# Design review: a minibinder against phospholipase A2

The target is phospholipase A2 from Micrococcales.

Target sequence: MPQASAASPAAATEETNGCSYSPDHWGRADFKPTCDDHDRCYSSTSFVDRLDCDTVFLSGLTASCTRAYPTETIRRNACLGVANVYYYAVRNAGGAFYEGQGLNN

Starting binder: MEPFESLEDLKSFAKGLPDDDVEELLDFAKKLRDGKGNKKAGMREIAEEMVRIIEEFLEERKSQ

The two are predicted to dock like this:
């Protein structure tokens, strides 16, 4: 007897469906899981400082680039540039979005 | 690669990329600029500046 999956609640989490203000991939590099983690890190239930959220964010994006382009050095470097554009954006504008209970640094 | 600390770092980084990759970086910055949500207003302004810098860089290369 096949078990139907329990219906998940519709994704009513306004800002957890990926990078809510940005694309969730670049070429083969999948940024969505890292973006979801970052959105959660900024959420009101988080006790993580904003700077730490952003540091982990860059690390996750970097890992996605390396996974996507393990031998394509030029492509990987371009991906790392994209990751850094993203990081720069959250470092400079992310404070207005941080709802966590850590330091908004 | 070291994190960007200024928009000059973005420009210096772009100098090391082939034009095709700079075009793709530009496309990403445009998607970041055009992302949804008014609560992203500060993010949009930073992305707009990145788009401007990359577009000017590409125009300067074309003039060479």
């Amino acid at each position: 007897m096949p078990q139907a999956s329990a219906a998940s609640p519709a994704a009513a989490t306004e800002e957890t469906n990926g990078c809510s203000y940005s694309p969730d991939h670049w070429g083969r590099a999948d940024f969505k899981p890292t973006c979801d983690d970052h959105d959660r890190c900024y959420s009101s239930t988080s006790f993580v400082d904003r700077l730490d959220c952003d540091t982990v964010f860059l690390s996750g994006l970097t890992a996605s680039c390396t996974r996507a382009y393990p031998t394509e050095t030029i492509r990987r470097n371009a991906c790392l540039g994209v990751a850094n554009v993203y990081y720069y954006a959250v470092r400079n504008a992310g404070g207005a979005f941080y709802e966590g209970q850590g330091l908004n640094n | 690669m070291e994190p960007f600390e200024s928009l000059e770092d973005l420009k210096s980084f772009a100098k090391g990329l082939p034009d095709d990759d700079v075009e793709e970086l530009l496309d990403f910055a445009k998607k970041l600029r055009d992302g949804k949500g008014n609560k992203k207003a500060g993010m949009r302004e930073i992305a707009e500046e990145m788009v401007r810098i990359i577009e000017e860089f590409l125009e300067e290369r074309k003039s060479q």

All structures and outcomes here are model predictions, and none has been checked by experiment.

## Around target F97, Y88 and A78

The first candidate, binder mutation K40->Y, ranks level with the starting design, which remains the reference. This loop position trades the target's F97 for S22, while binder F4 loses contact with target Y88.

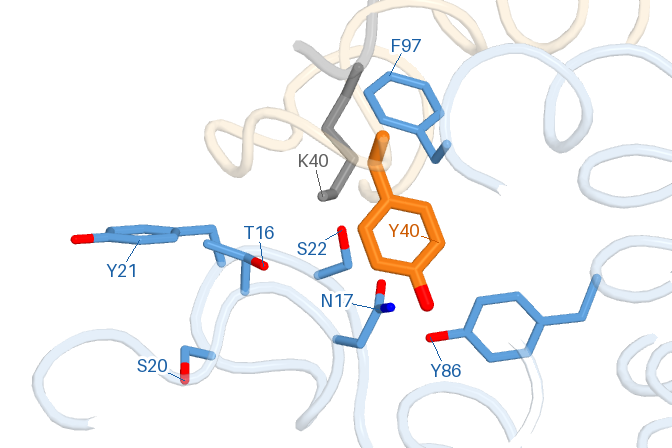
K40->Y near target Y21, S22 and F97, with the old side chain gray, the new one orange and target residues blue. Dashes in these pictures mark polar contacts in a single prediction; the description keeps to bonds found in a majority of the models.

L7->M + L10->Q ranks worse. In the binder's first helix, L7 rests against target Y88 and L10 grazes V85. The candidate cannot be placed reliably on the target. A polar glutamine may disturb hydrophobic packing, but the two mutations cannot be separated.

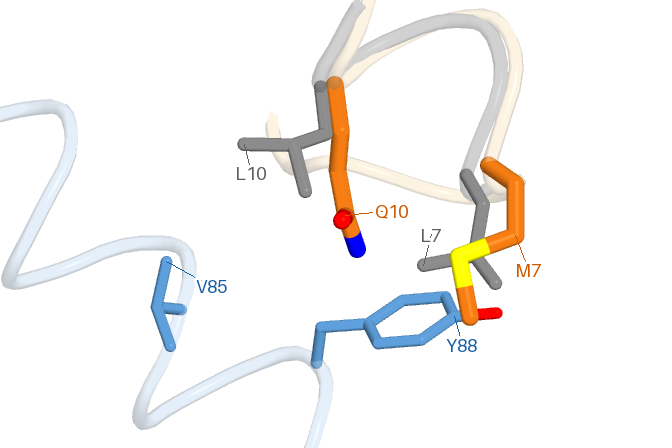
L7->M + L10->Q with target V85 and Y88.

L25->M is predicted to be tolerated, without gain. The side chain, on the second helix, shifts from target V82 to G81, and binder F4 leaves Y88. Either flexible or branched hydrophobic packing seems acceptable here.

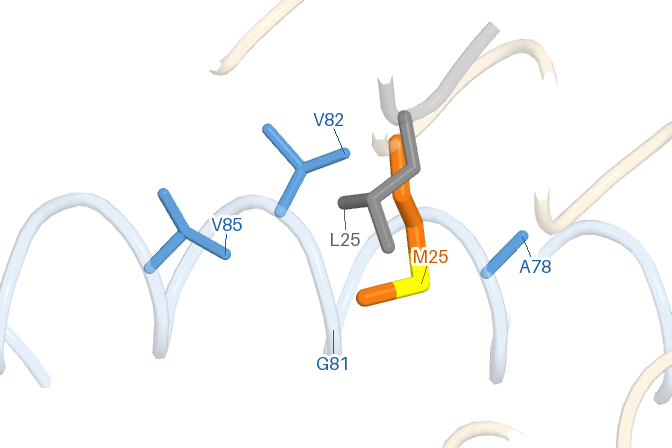
L25->M with target A78, G81, V82 and V85.

L7->V also leaves the ranking unchanged. The shorter valine hardly reaches target Y88, and binder F4 and L32 lose Y88 and Y21 respectively. New contacts from binder M50 to Y88 and L25 to V85 may compensate.

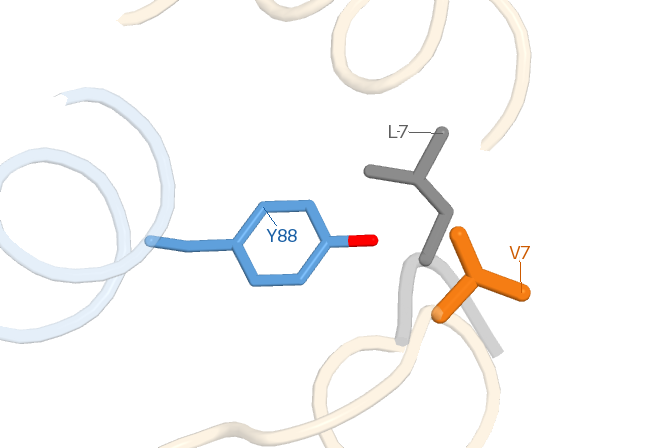
L7->V beside target Y88.

F13->S + M43->P is predicted to be severely damaging. Binder F13 covers target G81, while M43, on the third helix, lies among target Y21, A89, V90, A93 and F97. No dependable binding arrangement emerges. Losing the aromatic ring or straining the helix with proline could each be responsible.

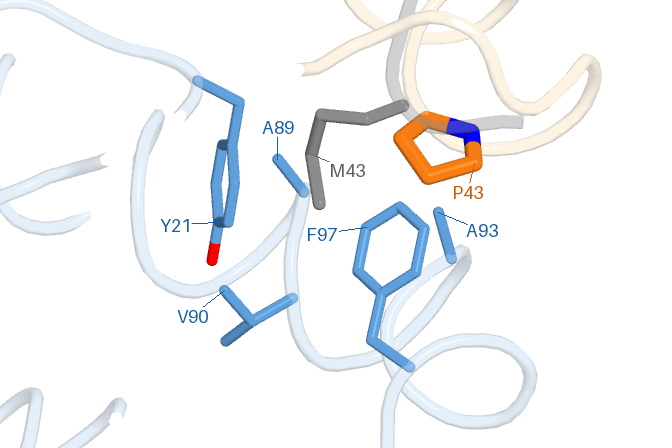
M43->P, overlaid on the earlier design's pose, with target Y21, A89, V90, A93 and F97.

L17->A ranks worse. The loop leucine reaches target A78, whereas alanine holds no lasting contact. Binder F13 picks up A78 and K36 meets Y21, but F28 loses V85 and M43 loses Y21. The leucine's bulk probably helps seat the binder.

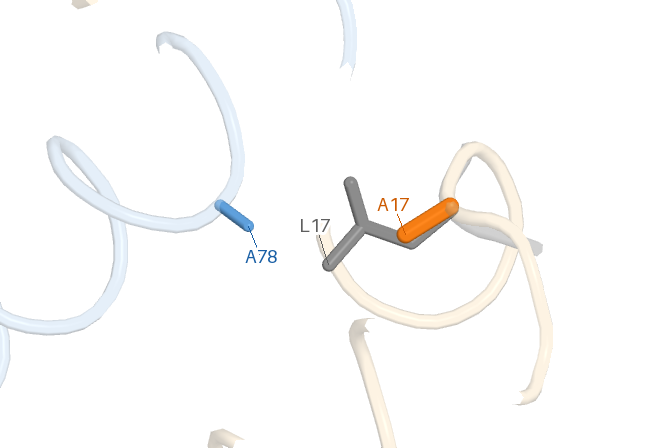
L17->A beside target A78.

## Target I74, R75 and Y88

D21->L + I46->T ranks better and becomes the reference. Binder position 21 gives up a salt bridge with target R75 and a contact with A78, and instead lies against I74 and R75. Leucine plausibly suits isoleucine and the hydrocarbon stem of arginine. On the third helix, T46 keeps target Y88 and exchanges N92 and A93 for A89. Neither mutation can be credited individually.

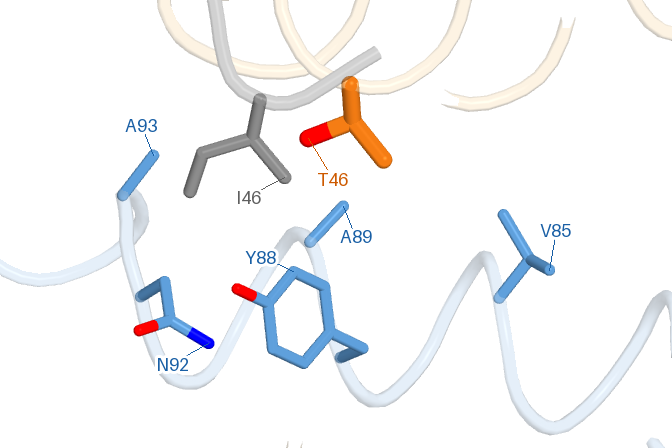
I46->T with target V85, Y88, A89, N92 and A93.

P18->V + K40->E ranks far worse, and its position on the target is uncertain. In the reference, binder P18 meets target I74, and K40 now forms a salt bridge with target D39. Valine may loosen the loop, or glutamate may repel D39.

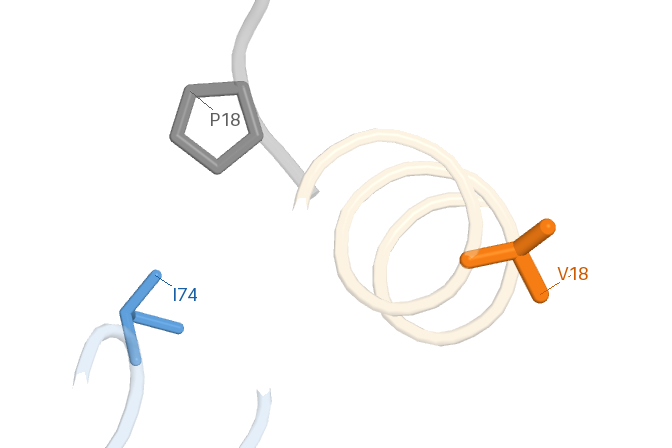
P18->V, overlaid on the earlier design's pose, beside target I74.

## The rim at target Y21

K40->Y, repeated on this reference, ranks worse. Tyrosine contacts target Y21 but forfeits the salt bridge with D39. The starting design lacks that bridge, which may explain why the same mutation is neutral there.

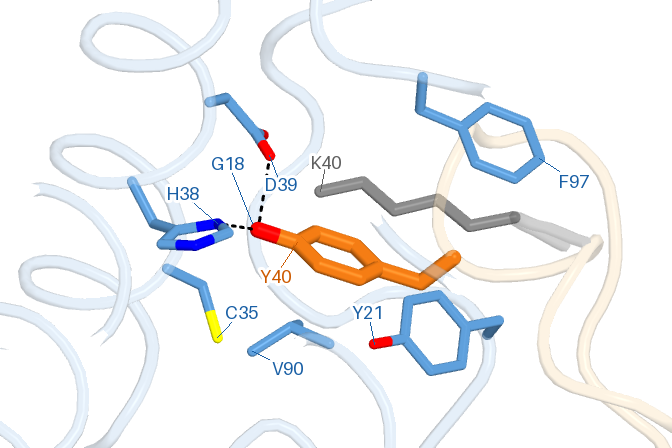
K40->Y with target Y21, H38, D39 and F97.

K36->A is predicted to be advantageous and is carried forward. Both residues, late in the second helix, only skim target Y21. Elsewhere, binder L25 gains target G81 and V82 and M50 gains Y88, while F13 loses A78. The benefit may therefore come indirectly, through how the binder settles.

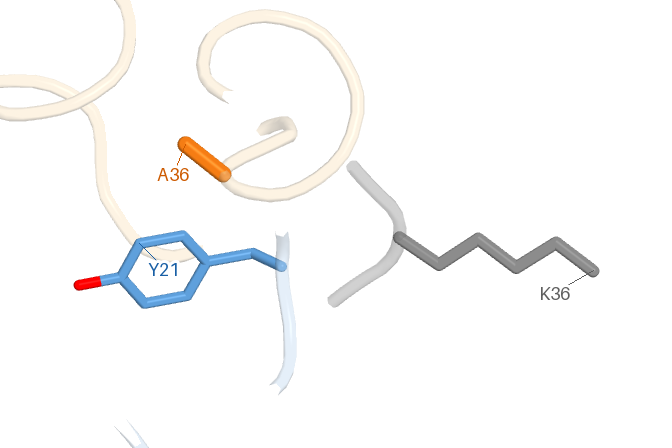
K36->A beside target Y21, with the old binder overlaid on the new pose.

K40->A ranks better still and joins the reference. By this stage the lysine lies against target Y21 and F97, with no bridge to D39. Alanine keeps those contacts, although binder M43 loses Y21. A methyl group appears sufficient beside these rings, and may spare the cost of confining a long, charged side chain.

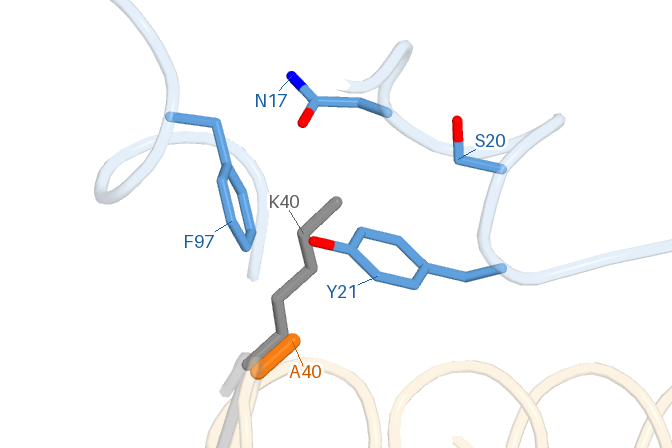
K40->A with target N17, S20, Y21 and F97.

## Target G81 and the interface edges

F13->Y is predicted to be strongly damaging. The ring still covers target N77 and G81, and the hydroxyl adds a hydrogen bond to the N77 backbone. However, binder F4 loses target Y88 and L25 loses G81 and V85, despite new contacts from K39 to Y21 and T46 to A89. Accommodating the hydroxyl may displace more valuable hydrophobic packing.

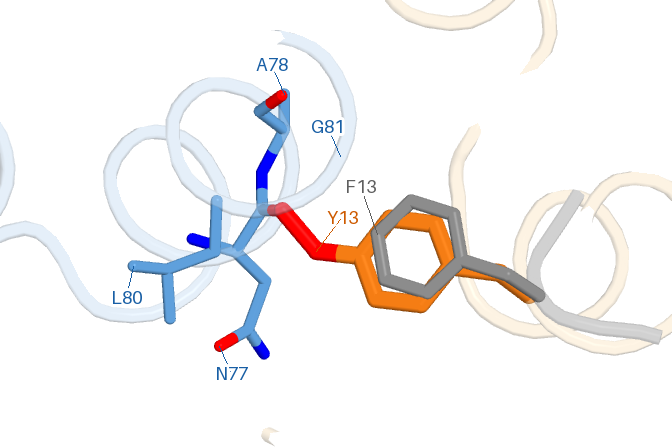
F13->Y with target N77, A78, L80 and G81.

K31->T makes no appreciable difference to the ranking, and the reference stands. Both side chains contact target P23, suggesting that this spot on the second helix needs neither length nor positive charge.

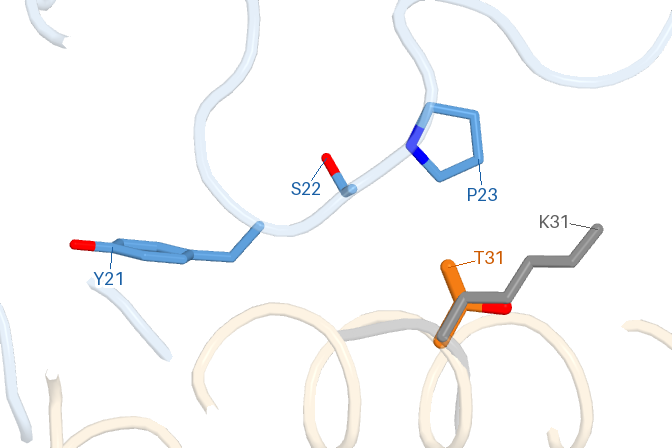
K31->T with target Y21, S22 and P23.

G42->E is predicted to be tolerated but is not retained. Glycine, on the third helix, only brushes target A93, while glutamate makes fuller contact. There seems to be room for a side chain, with little reward for filling it.

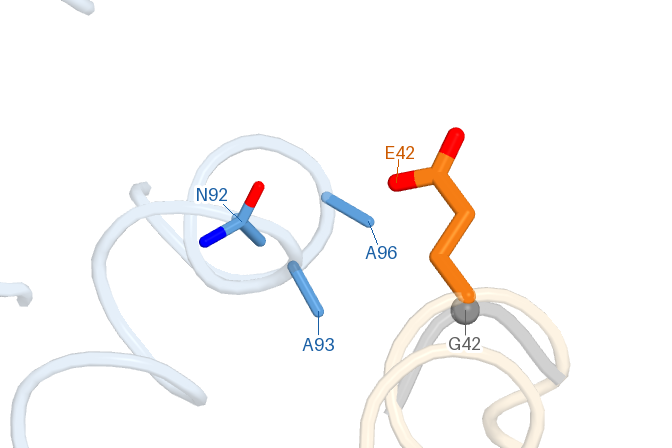
G42->E with target N92, A93 and A96.

## The target's Y21–P23 loop and V85

With G35->E, the ranking falls sharply. Glycine sits just within reach of target Y21, whereas glutamate presses against S22 and P23. Binder F4 loses target Y88 and L25 loses G81 and V82, although M1, F13 and F28 gain contacts. The added bulk may lever the binder out of place.

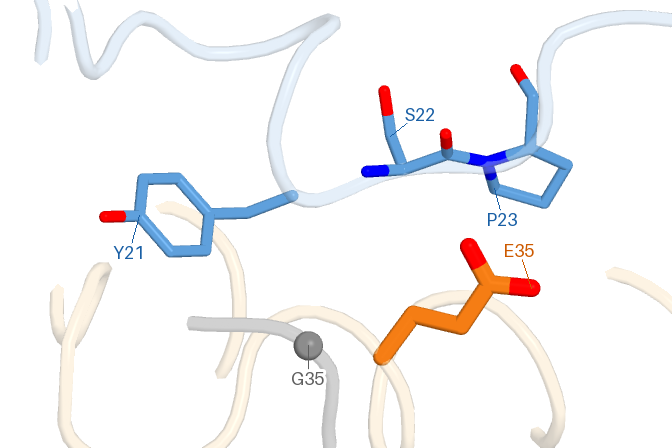
G35->E with target Y21, S22 and P23.

K30->L + G35->R also ranks worse, though by less. Binder position 30 has no persistent target contact in either form. R35 lies along target Y21, S22 and P23 and hydrogen-bonds to the S22 backbone, while binder M43 regains Y21. These additions do not explain the decline, and K30->L may contribute. Still, setbacks with both charges suggest that position 35 benefits from glycine's small size or backbone freedom.

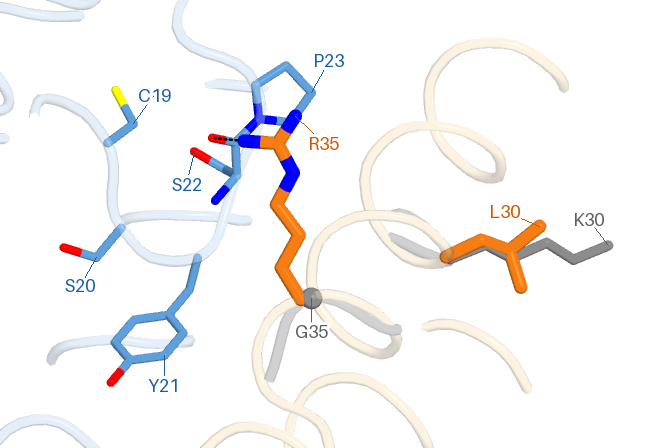
K30->L + G35->R with target S20, Y21, S22 and P23.

L32->V ranks about level with the reference and is set aside. Valine draws back from target Y21 and S22, binder F28 loses V85, and M43 gains F97. Close contact from position 32 appears dispensable.

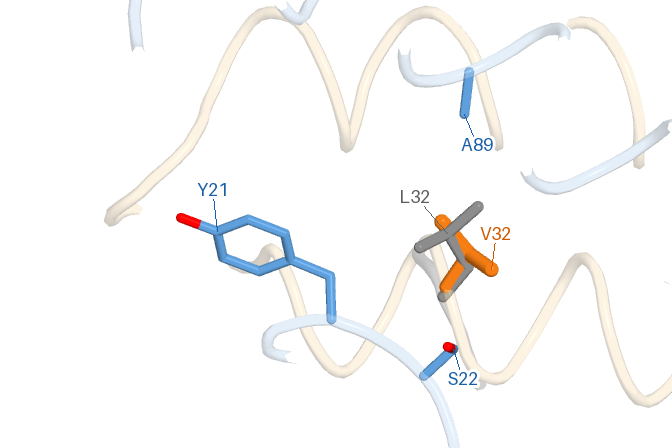
L32->V with target Y21, S22 and A89.

M50->F is predicted to be highly damaging. Both residues, on the third helix, contact target V85 and Y88, while binder T46 gains A89 and L25 loses G81. These small shifts hardly account for the drop. A rigid ring may fit poorly where methionine can bend.

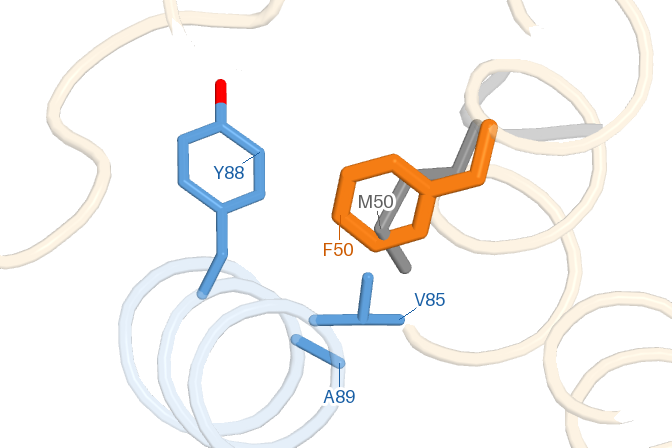
M50->F with target V85, Y88 and A89.

## What the target favors

The best design carries D21->L + I46->T + K36->A + K40->A. It ranks far better than the start, and its interface is predicted with confidence.

Final binder: MEPFESLEDLKSFAKGLPDDLVEELLDFAKKLRDGAGNKAAGMRETAEEMVRIIEEFLEERKSQ

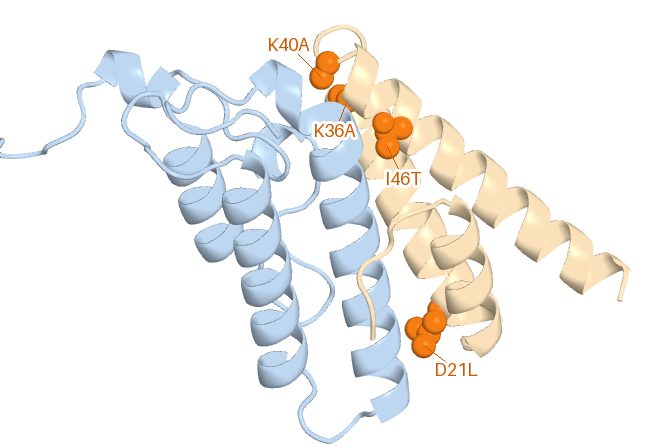
The final complex, with the target pale blue, the binder pale orange and side chains that differ from the start as orange spheres.

The predictions favor hydrophobic coverage of the target's helical surface from I74 to A93. Binder L17 covers A78, F13 covers N77 and G81, L25 and F28 meet V82 and V85, and M43 meets A89 and A93. Binder F4, L7 and M50 gather around Y88. Position 13 prefers phenylalanine to tyrosine, 17 prefers leucine to alanine, and 50 prefers methionine to phenylalanine. Positions 7 and 25 accept the conservative hydrophobic swaps tried alone.

Binder L21 and T46 are favored as a pair, with E24 still supplying a salt bridge to target R75. Near target Y21, the predictions favor small residues: alanine at binder 36 and 40, and glycine at 35. Positions 31, 32 and 42 allow some variation.

The changes to avoid are added bulk at 13, 35 or 50, and shortening 17. The candidates carrying P43 or E40 also argue for caution, though each includes another mutation. In these predictions, an extra hydrogen bond or contact is no assurance of a better design, particularly when packing around target G81 and V85 suffers.